# Side-chain substitutions in a minibinder against RimM

The starting design is a helical minibinder of 92 residues that lies against the strands and loops of its target, the PRC barrel domain of ribosome maturation factor RimM from Blochmanniella floridana.

Target sequence: KDEYYWKDIIGCKIMTINGKCLGRVISIIDTKAHDILVVRSEEYGFTKYVDCLIPFILKKIIKDVDLIKNIVVVDWEIYK

Starting design: PSELEIRYEKLFLQAEMKRIVLEKLLKRLDPGSPIAIKYRKFLKTAKKIEKRAKNKEYAASQLDALRRRLQYYVNQIRADNPNALDELGKDN

Here is the predicted structure of the unmutated complex.
């Protein structure tokens, strides 16, 4: 089945289907609807962090999970 | 589905997630604080808007405005507690 342990997802790099890196998964929020990945990237040249939330919805949003390379590919857009 | 419909759905997911996160963050605050009172009132409005948006009764621009307001409130709480999102993660 397509089940993943959260310990395996935390730390993974998030890449979009366009090849853009959104950052790394720093935590996962458990909800009744969908689990939410908290993805953190640093602003360029500083220790400031930009967090984005990505719903862990297999096939629709989460396109690939590669635990050997520790990369998760997502079909997701960042809105500011 | 059209590109516009796909974008609408992603905006809805964005707003829904931020509303859920804001709810969880507010539960960690003193319920009598001015911030908790103000944002809880807004959460009631946000839930009503989500119901109508789910039925496509809202324009994408209105849904984006809701998303932006929710993000702003989450950011205000995070400014006072930079680890707020991390704290929601592991043992929630």
């Amino acid at each position: 089945k397509d089940e993943y342990y959260w310990k395996d997802i935390i730390g993974c790099k998030i890449m979009t289907i366009n090849g853009k890196c959104l950052g790394r998964v720093i935590s996962i929020i458990d909800t009744k609807a969908h689990d939410i990945l908290v993805v953190r990237s640093e602003e360029y040249g500083f220790t400031k962090y930009v967090d984005c939330l990505i719903p862990f919805i297999l096939k629709k949003i989460i396109k690939d999970v590669d635990l050997i390379k520790n990369i998760v590919v997502v079909d997701w857009e960042i809105y500011k | 589905p059209s590109e516009l419909e796909i974008r609408y759905e992603k905006l809805f997911l964005q707003a829904e997630m931020k509303r859920i996160v804001l709810e969880k963050l507010l539960k960690r605050l003193d319920p009598g604080s001015p911030i908790a009172i103000k944002y809880r009132k807004f959460l009631k409005t946000a839930k009503k808007i989500e119901k109508r948006a789910k039925n496509k009764e809202y324009a994408a621009s209105q849904l984006d405005a809701l998303r932006r307001r929710l993000q702003y409130y989450v950011n205000q709480i995070r400014a006072d507690n930079p680890n707020a999102l991390d704290e929601l993660g592991k043992d929630n």

All structures here are computed models of the complex, and all binding outcomes are predicted from them rather than measured.

Binder helix 1 lays Leu13 and Met17 on a hydrophobic patch around target Trp76, while Glu9 and Lys10 form salt bridges with target Lys60 and Asp75, respectively. Helix 3 meets target Asp51, Tyr79 and Lys80, and helix 4 reaches target Ile29, Val38 and Arg40.

Each mutant is built on and compared with the template, the best design so far. Residues belong to the binder unless marked as the target's.

## Helices 1 and 4

The mutant with Leu13 to Ile and Leu85 to Ser is predicted to be a far worse binder than the template. Leu13 rests on target Ile57 and Trp76, and Leu85 on target Val38, but the mutant cannot be placed reliably. Reshaping one hydrophobic contact and making another polar may spoil the fit, though the effects cannot be separated.

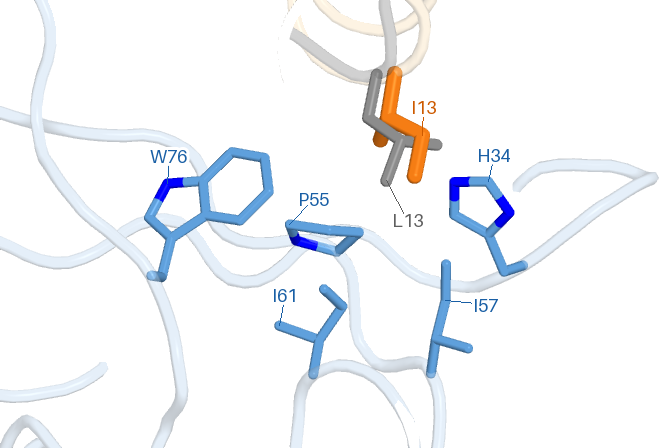
Leu13 to Ile near target Pro55, Ile57 and Trp76, with the old side chain gray, the new one orange and target residues blue. These views use one predicted model apiece and draw its polar contacts as dashes; some don't hold up in repeat predictions, and the text doesn't count them.

With Ile20 to Thr, the modelled complex seems about as tightly bound. Both β-branched side chains touch target Thr31, which apparently accepts a smaller, more polar neighbor. The template keeps Ile20.

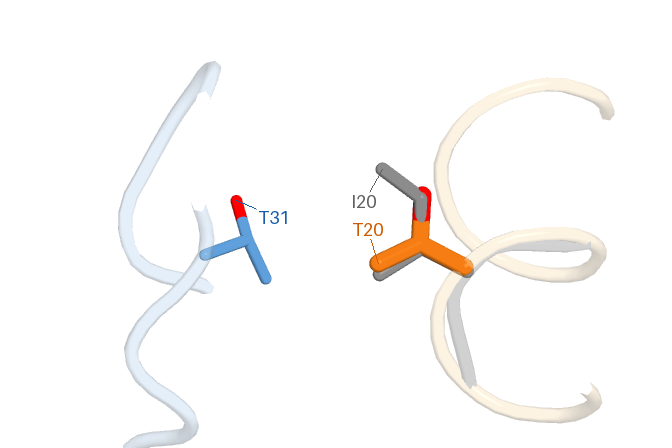
Ile20 to Thr beside target Thr31.

For predicted binding, Arg7 to Phe with Lys24 to Asp is detrimental. Phe7 settles on target Tyr79, which arginine only grazes, and Glu16 gains a hydrogen bond to target His34. However, Lys24 lies along target Ile29 and hydrogen-bonds to the backbone of target Asp30, whereas Asp24 loses the bond and most of the packing. That loss probably outweighs the gains.

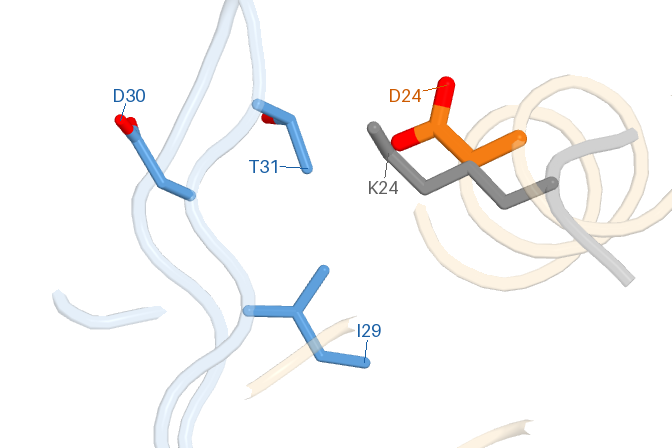
Lys24 to Asp near target Ile29, Asp30 and Thr31.

If Lys10 to Val and Lys24 to Met are introduced, the target is expected to find the binder a far looser partner. Valine gives up lysine's salt bridge to target Asp75 and its packing on target Trp76. Met24 still covers target Ile29 but cannot donate the backbone hydrogen bond, and Asp86 loses its bridge to target Arg40. These polar losses plausibly add up.

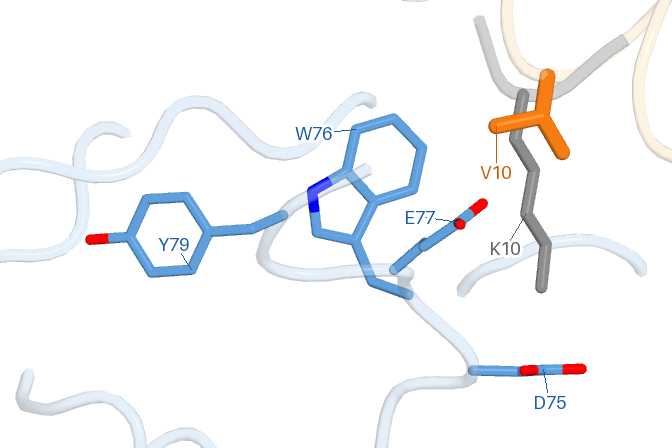
Lys10 to Val near target Asp75, Trp76 and Glu77.

The mutant with Lys10 to Arg and Gln14 to Ser is a better predicted binder and becomes the template. Arg10 keeps the bridge to target Asp75, adds a hydrogen bond to that residue's backbone and reaches target Ile61. Ser14 retains contact with target Trp76 but loses glutamine's contacts with target Glu77 and Tyr79. Arginine's broad guanidinium group may explain the gain, although neither substitution is tested alone.

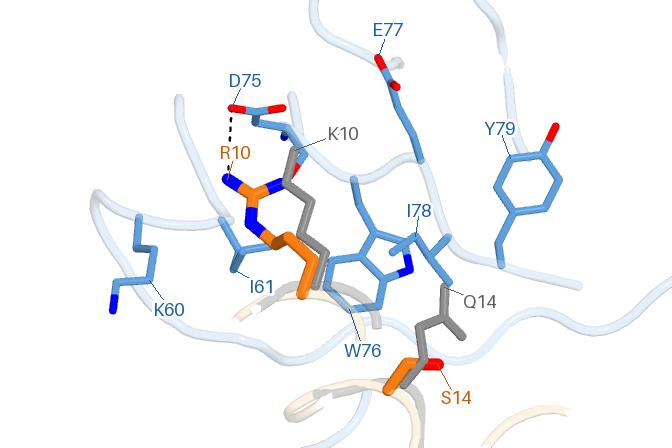
Lys10 to Arg and Gln14 to Ser among target Ile61, Asp75, Trp76, Glu77 and Tyr79.

With Lys24 to Asp alone, the modelled complex seems more loosely bound. Again the hydrogen bond disappears and target Ile29 is scarcely reached. Aspartate is probably too short, and its charge may be unwelcome near target Asp30.

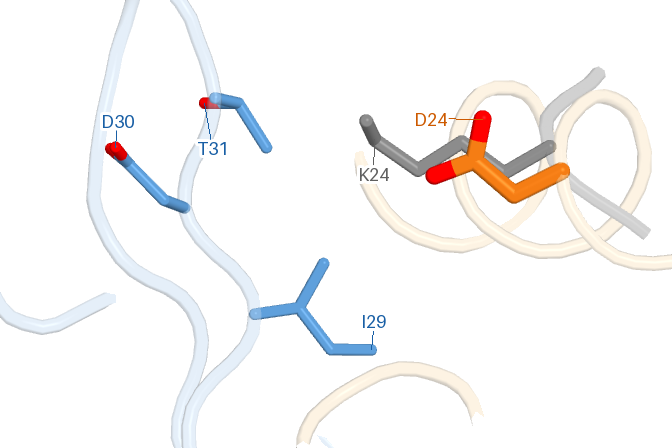
Lys24 to Asp beside target Ile29, Asp30 and Thr31.

As far as predicted binding goes, Met17 to Ala is roughly neutral, and the template stays. Methionine spans target Ile36, Leu53, Ile54, Pro55 and Trp76, while alanine reaches only the first. New contacts elsewhere, including a hydrogen bond from Arg10 to the backbone of target Lys60, may compensate.

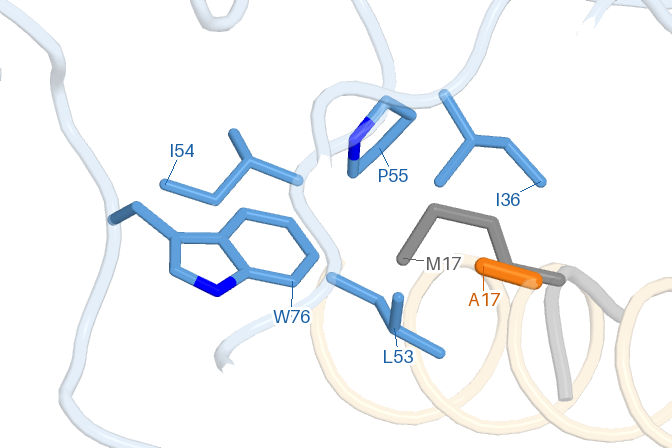
Met17 to Ala against target Ile36, Leu53, Ile54, Pro55 and Trp76.

Introducing Lys24 to Ala is expected to give the target a looser partner. Alanine makes no lasting contact. Since an uncharged replacement also suffers, the cost at this position seems to come at least partly from losing lysine's own interactions.

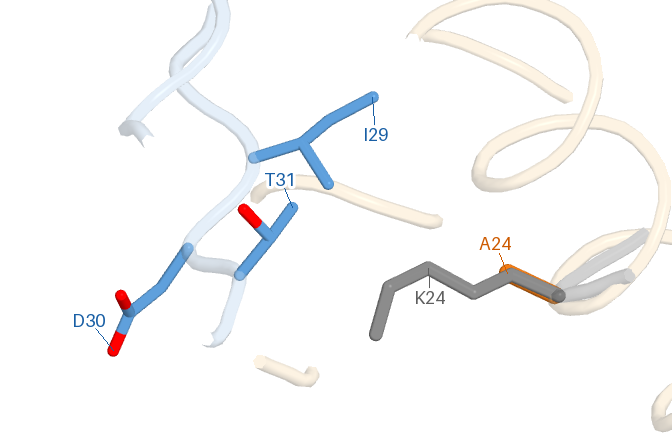
Lys24 to Ala near target Ile29, Asp30 and Thr31.

The Asp86 to Glu mutant is predicted to bind better and becomes the template. Aspartate bridges to target Arg40 but sits near the like charge of target Asp51. Glu86 keeps the bridge, touches target Ile26 and hydrogen-bonds through its backbone to target Ser27, while Asn83 gains a bond to target Arg40. The extra methylene probably eases repulsion and lets helix 4 sit better.

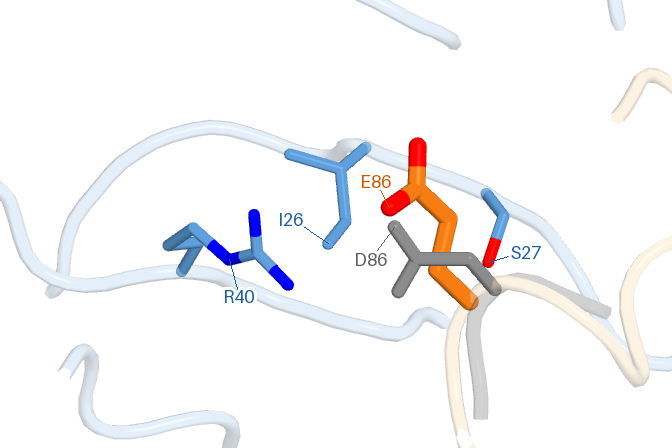
Asp86 to Glu near target Ile26, Ser27 and Arg40.

## Helix 3 and its neighbors

With Glu16 to Gln and Arg67 to Met, the modelled complex seems more tightly bound, and both substitutions enter the template. Gln16 brushes target Ala33 and His34, where glutamate has no stable contact. Met67 trades hydrogen bonds to the backbone of target Tyr79 and Lys80 for packing against that tyrosine. Methionine suits aromatic neighbors, but either substitution could be responsible.

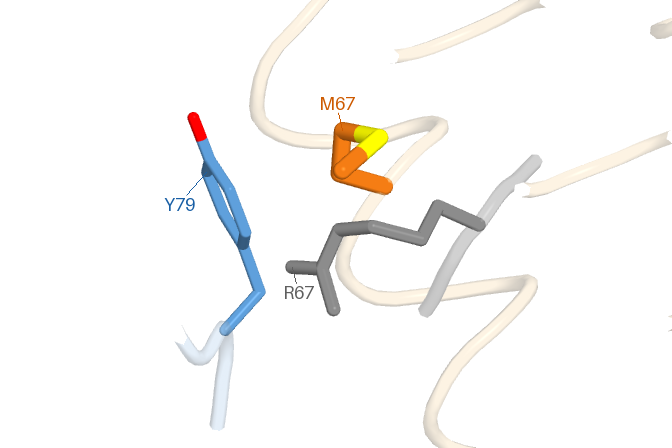
Arg67 to Met beside target Tyr79, with the old binder overlaid on the new pose.

For predicted binding, Arg10 to Ile with Leu85 to Phe is strongly detrimental. Ile10 finds target Leu53, Pro55 and Trp76 but forfeits the polar bonds to target Asp75. Phe85 leaves target Val38 and only skims target Arg40 and Asp51. The missing charge, an oversized ring or both may be at fault.

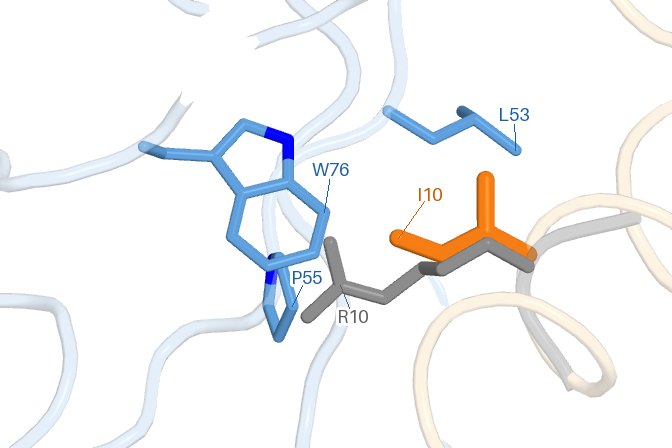
Arg10 to Ile near target Leu53, Pro55 and Trp76, with the old binder overlaid on the new pose.

If Val74 to Trp is built in, the target is expected to find the binder a looser partner. Tryptophan keeps valine's contacts with target Asp51 and Leu53, adds target Cys52 and hydrogen-bonds to the backbone of target Asp51. Meanwhile, Gln71 loses its bond to that backbone, and Lys18 and Asp64 lose packing. The bulky ring may gain its contacts at its neighbors' expense.

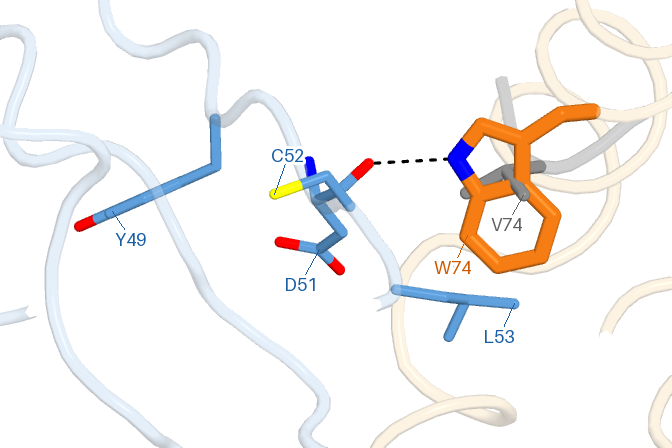
Val74 to Trp near target Tyr49, Asp51, Cys52 and Leu53.

The mutant with Met17 to Val and Pro34 to Asp is predicted to bind about as well as the template, which is retained. Valine still covers target Ile36, Leu53 and Pro55, and Ser14 and Val21 pick up nearby contacts, perhaps offsetting its shorter reach. Position 34, in helix 2, has no stable target contact either way.

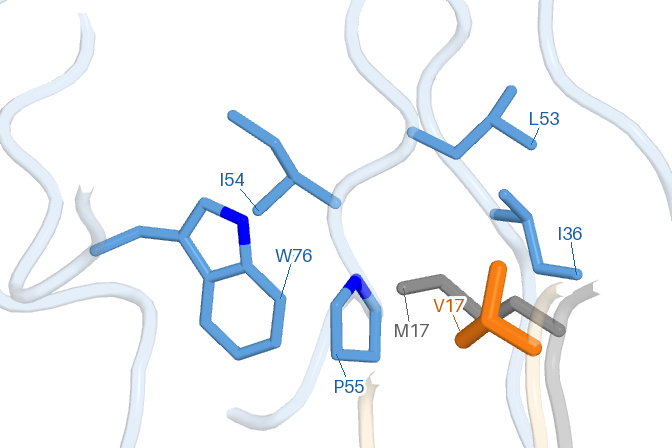
Met17 to Val against target Ile36, Leu53, Ile54, Pro55 and Trp76.

With Asp64 to Glu and Arg68 to Tyr, the modelled complex seems more loosely bound. Both positions still meet target Tyr79, but Tyr68 lacks arginine's contact with target Lys80. Leu13 also slips off target Pro55, and Val74 off target Leu53, suggesting a wider disturbance of the fit.

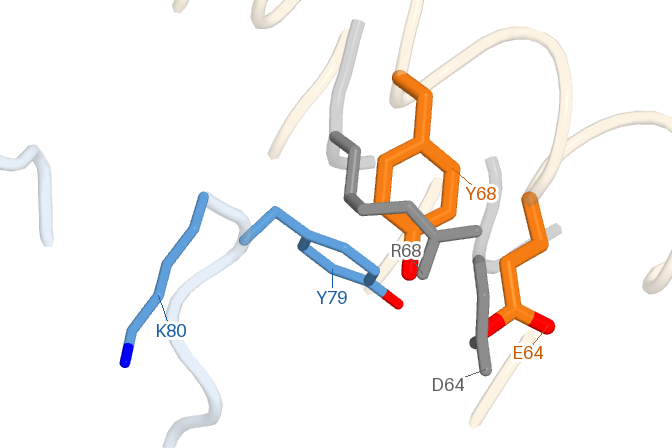
Asp64 to Glu and Arg68 to Tyr beside target Tyr79 and Lys80.

## The hydrophobic patch and its rim

As far as predicted binding goes, Glu9 to Arg with Leu85 to Ala is severely detrimental. No dependable bound arrangement emerges, so only the old contacts offer clues. Arginine would replace the salt bridge to target Lys60 with repulsion, and alanine would probably fall short of target Val38.

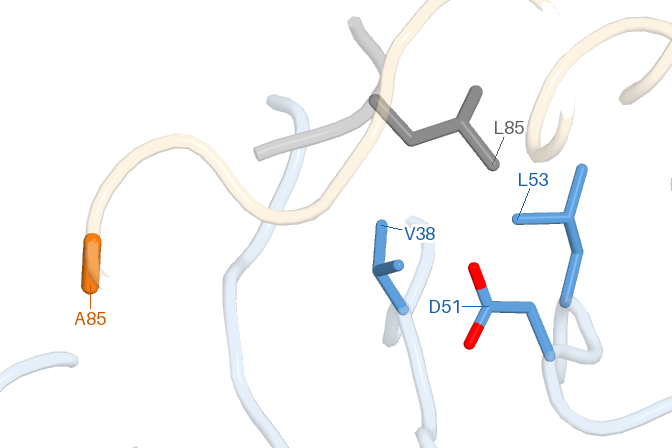
Leu85 to Ala near target Val38, Asp51 and Leu53, with the mutant overlaid on the template's pose.

Introducing Asp64 to Ile and Arg68 to Val is expected to give the target an essentially unchanged partner, and neither is kept. Both touch target Tyr79, and Val68 also meets target Lys80, as arginine does. Packing seems to matter more here than charge.

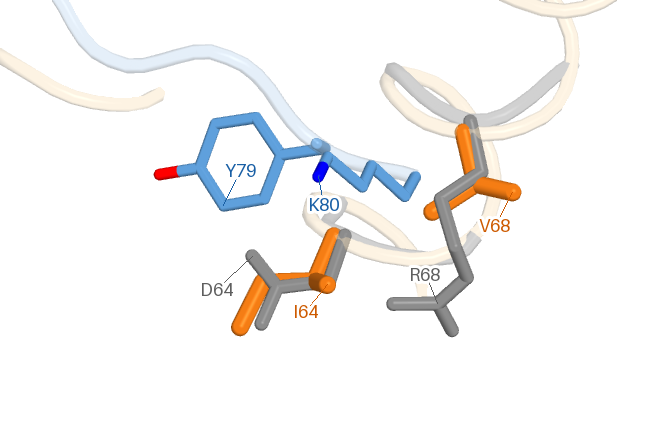
Asp64 to Ile and Arg68 to Val beside target Tyr79 and Lys80.

The mutant with Met17 to Val and Asp64 to Trp is about as good a predicted binder as the template, which stands. Valine again loses target Ile54 and Trp76 while Ser14 and Val21 gain contacts. Trp64 leans on target Tyr79 as aspartate does, so this site apparently has room for bulk.

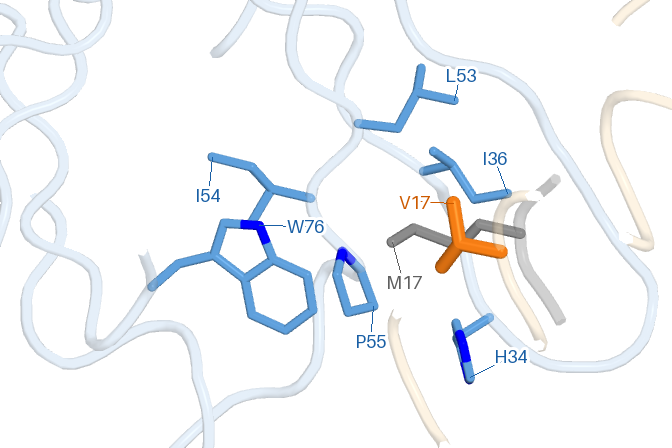
Met17 to Val near target His34, Ile36, Leu53, Pro55 and Trp76.

With Arg10 to Asn and Asn92 to Arg, the modelled complex seems about as tightly bound, leaving the template in place. Asn10 keeps target Trp76 but loses target Ile61 and Asp75. Position 92, previously unengaged, now rests on target Trp6 and forms a salt bridge with target Asp30. One charge pair may be making up for the other.

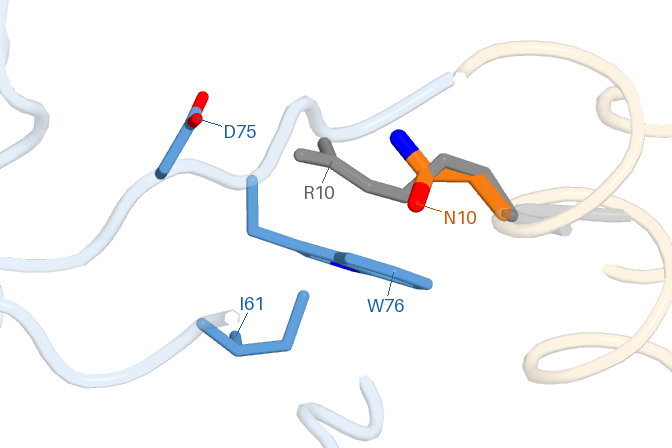
Arg10 to Asn near target Ile61, Asp75 and Trp76.

## The whole interface

The best design carries Lys10 to Arg, Gln14 to Ser, Glu16 to Gln, Arg67 to Met and Asp86 to Glu. It is predicted to bind far better than the starting design, with a confidently modelled interface.

Final design: PSELEIRYERLFLSAQMKRIVLEKLLKRLDPGSPIAIKYRKFLKTAKKIEKRAKNKEYAASQLDALMRRLQYYVNQIRADNPNALEELGKDN

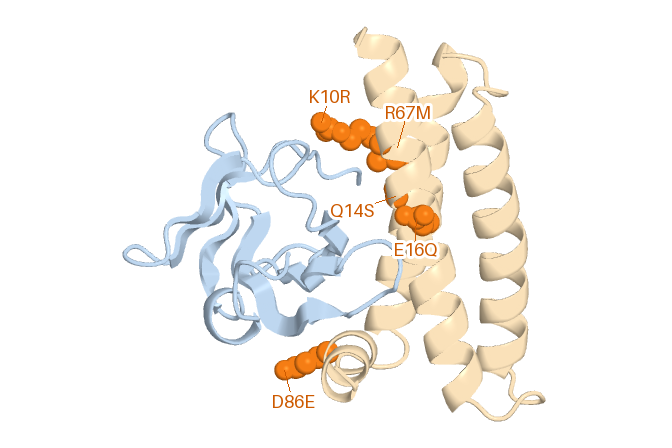
The final complex, with the target pale blue, the binder pale orange and side chains that differ from the start as orange spheres.

The predictions favor a hydrophobic center bordered by long, charged side chains. Single substitutions support lysine at 24, beside target Ile29 and Asp30, and glutamate at 86, near target Ser27 and Arg40, although the final model shows neither the Lys24 hydrogen bond nor the Glu86 salt bridge. Paired substitutions suggest, less firmly, arginine at 10 for target Asp75, methionine at 67 for target Tyr79 and leucine at 85 for target Val38. Every mutant lacking Leu85 fares far worse, but each carries another change. Glu9 and Leu13 seem worth keeping, with the same caveat.

Position 17 accepts smaller nonpolar residues despite its central location, 20 accepts threonine, and 64 takes varied shapes. The predictions argue against short side chains at 24 and tryptophan at 74, and more tentatively against nonpolar, β-branched residues at 10 or a positive charge facing target Lys60.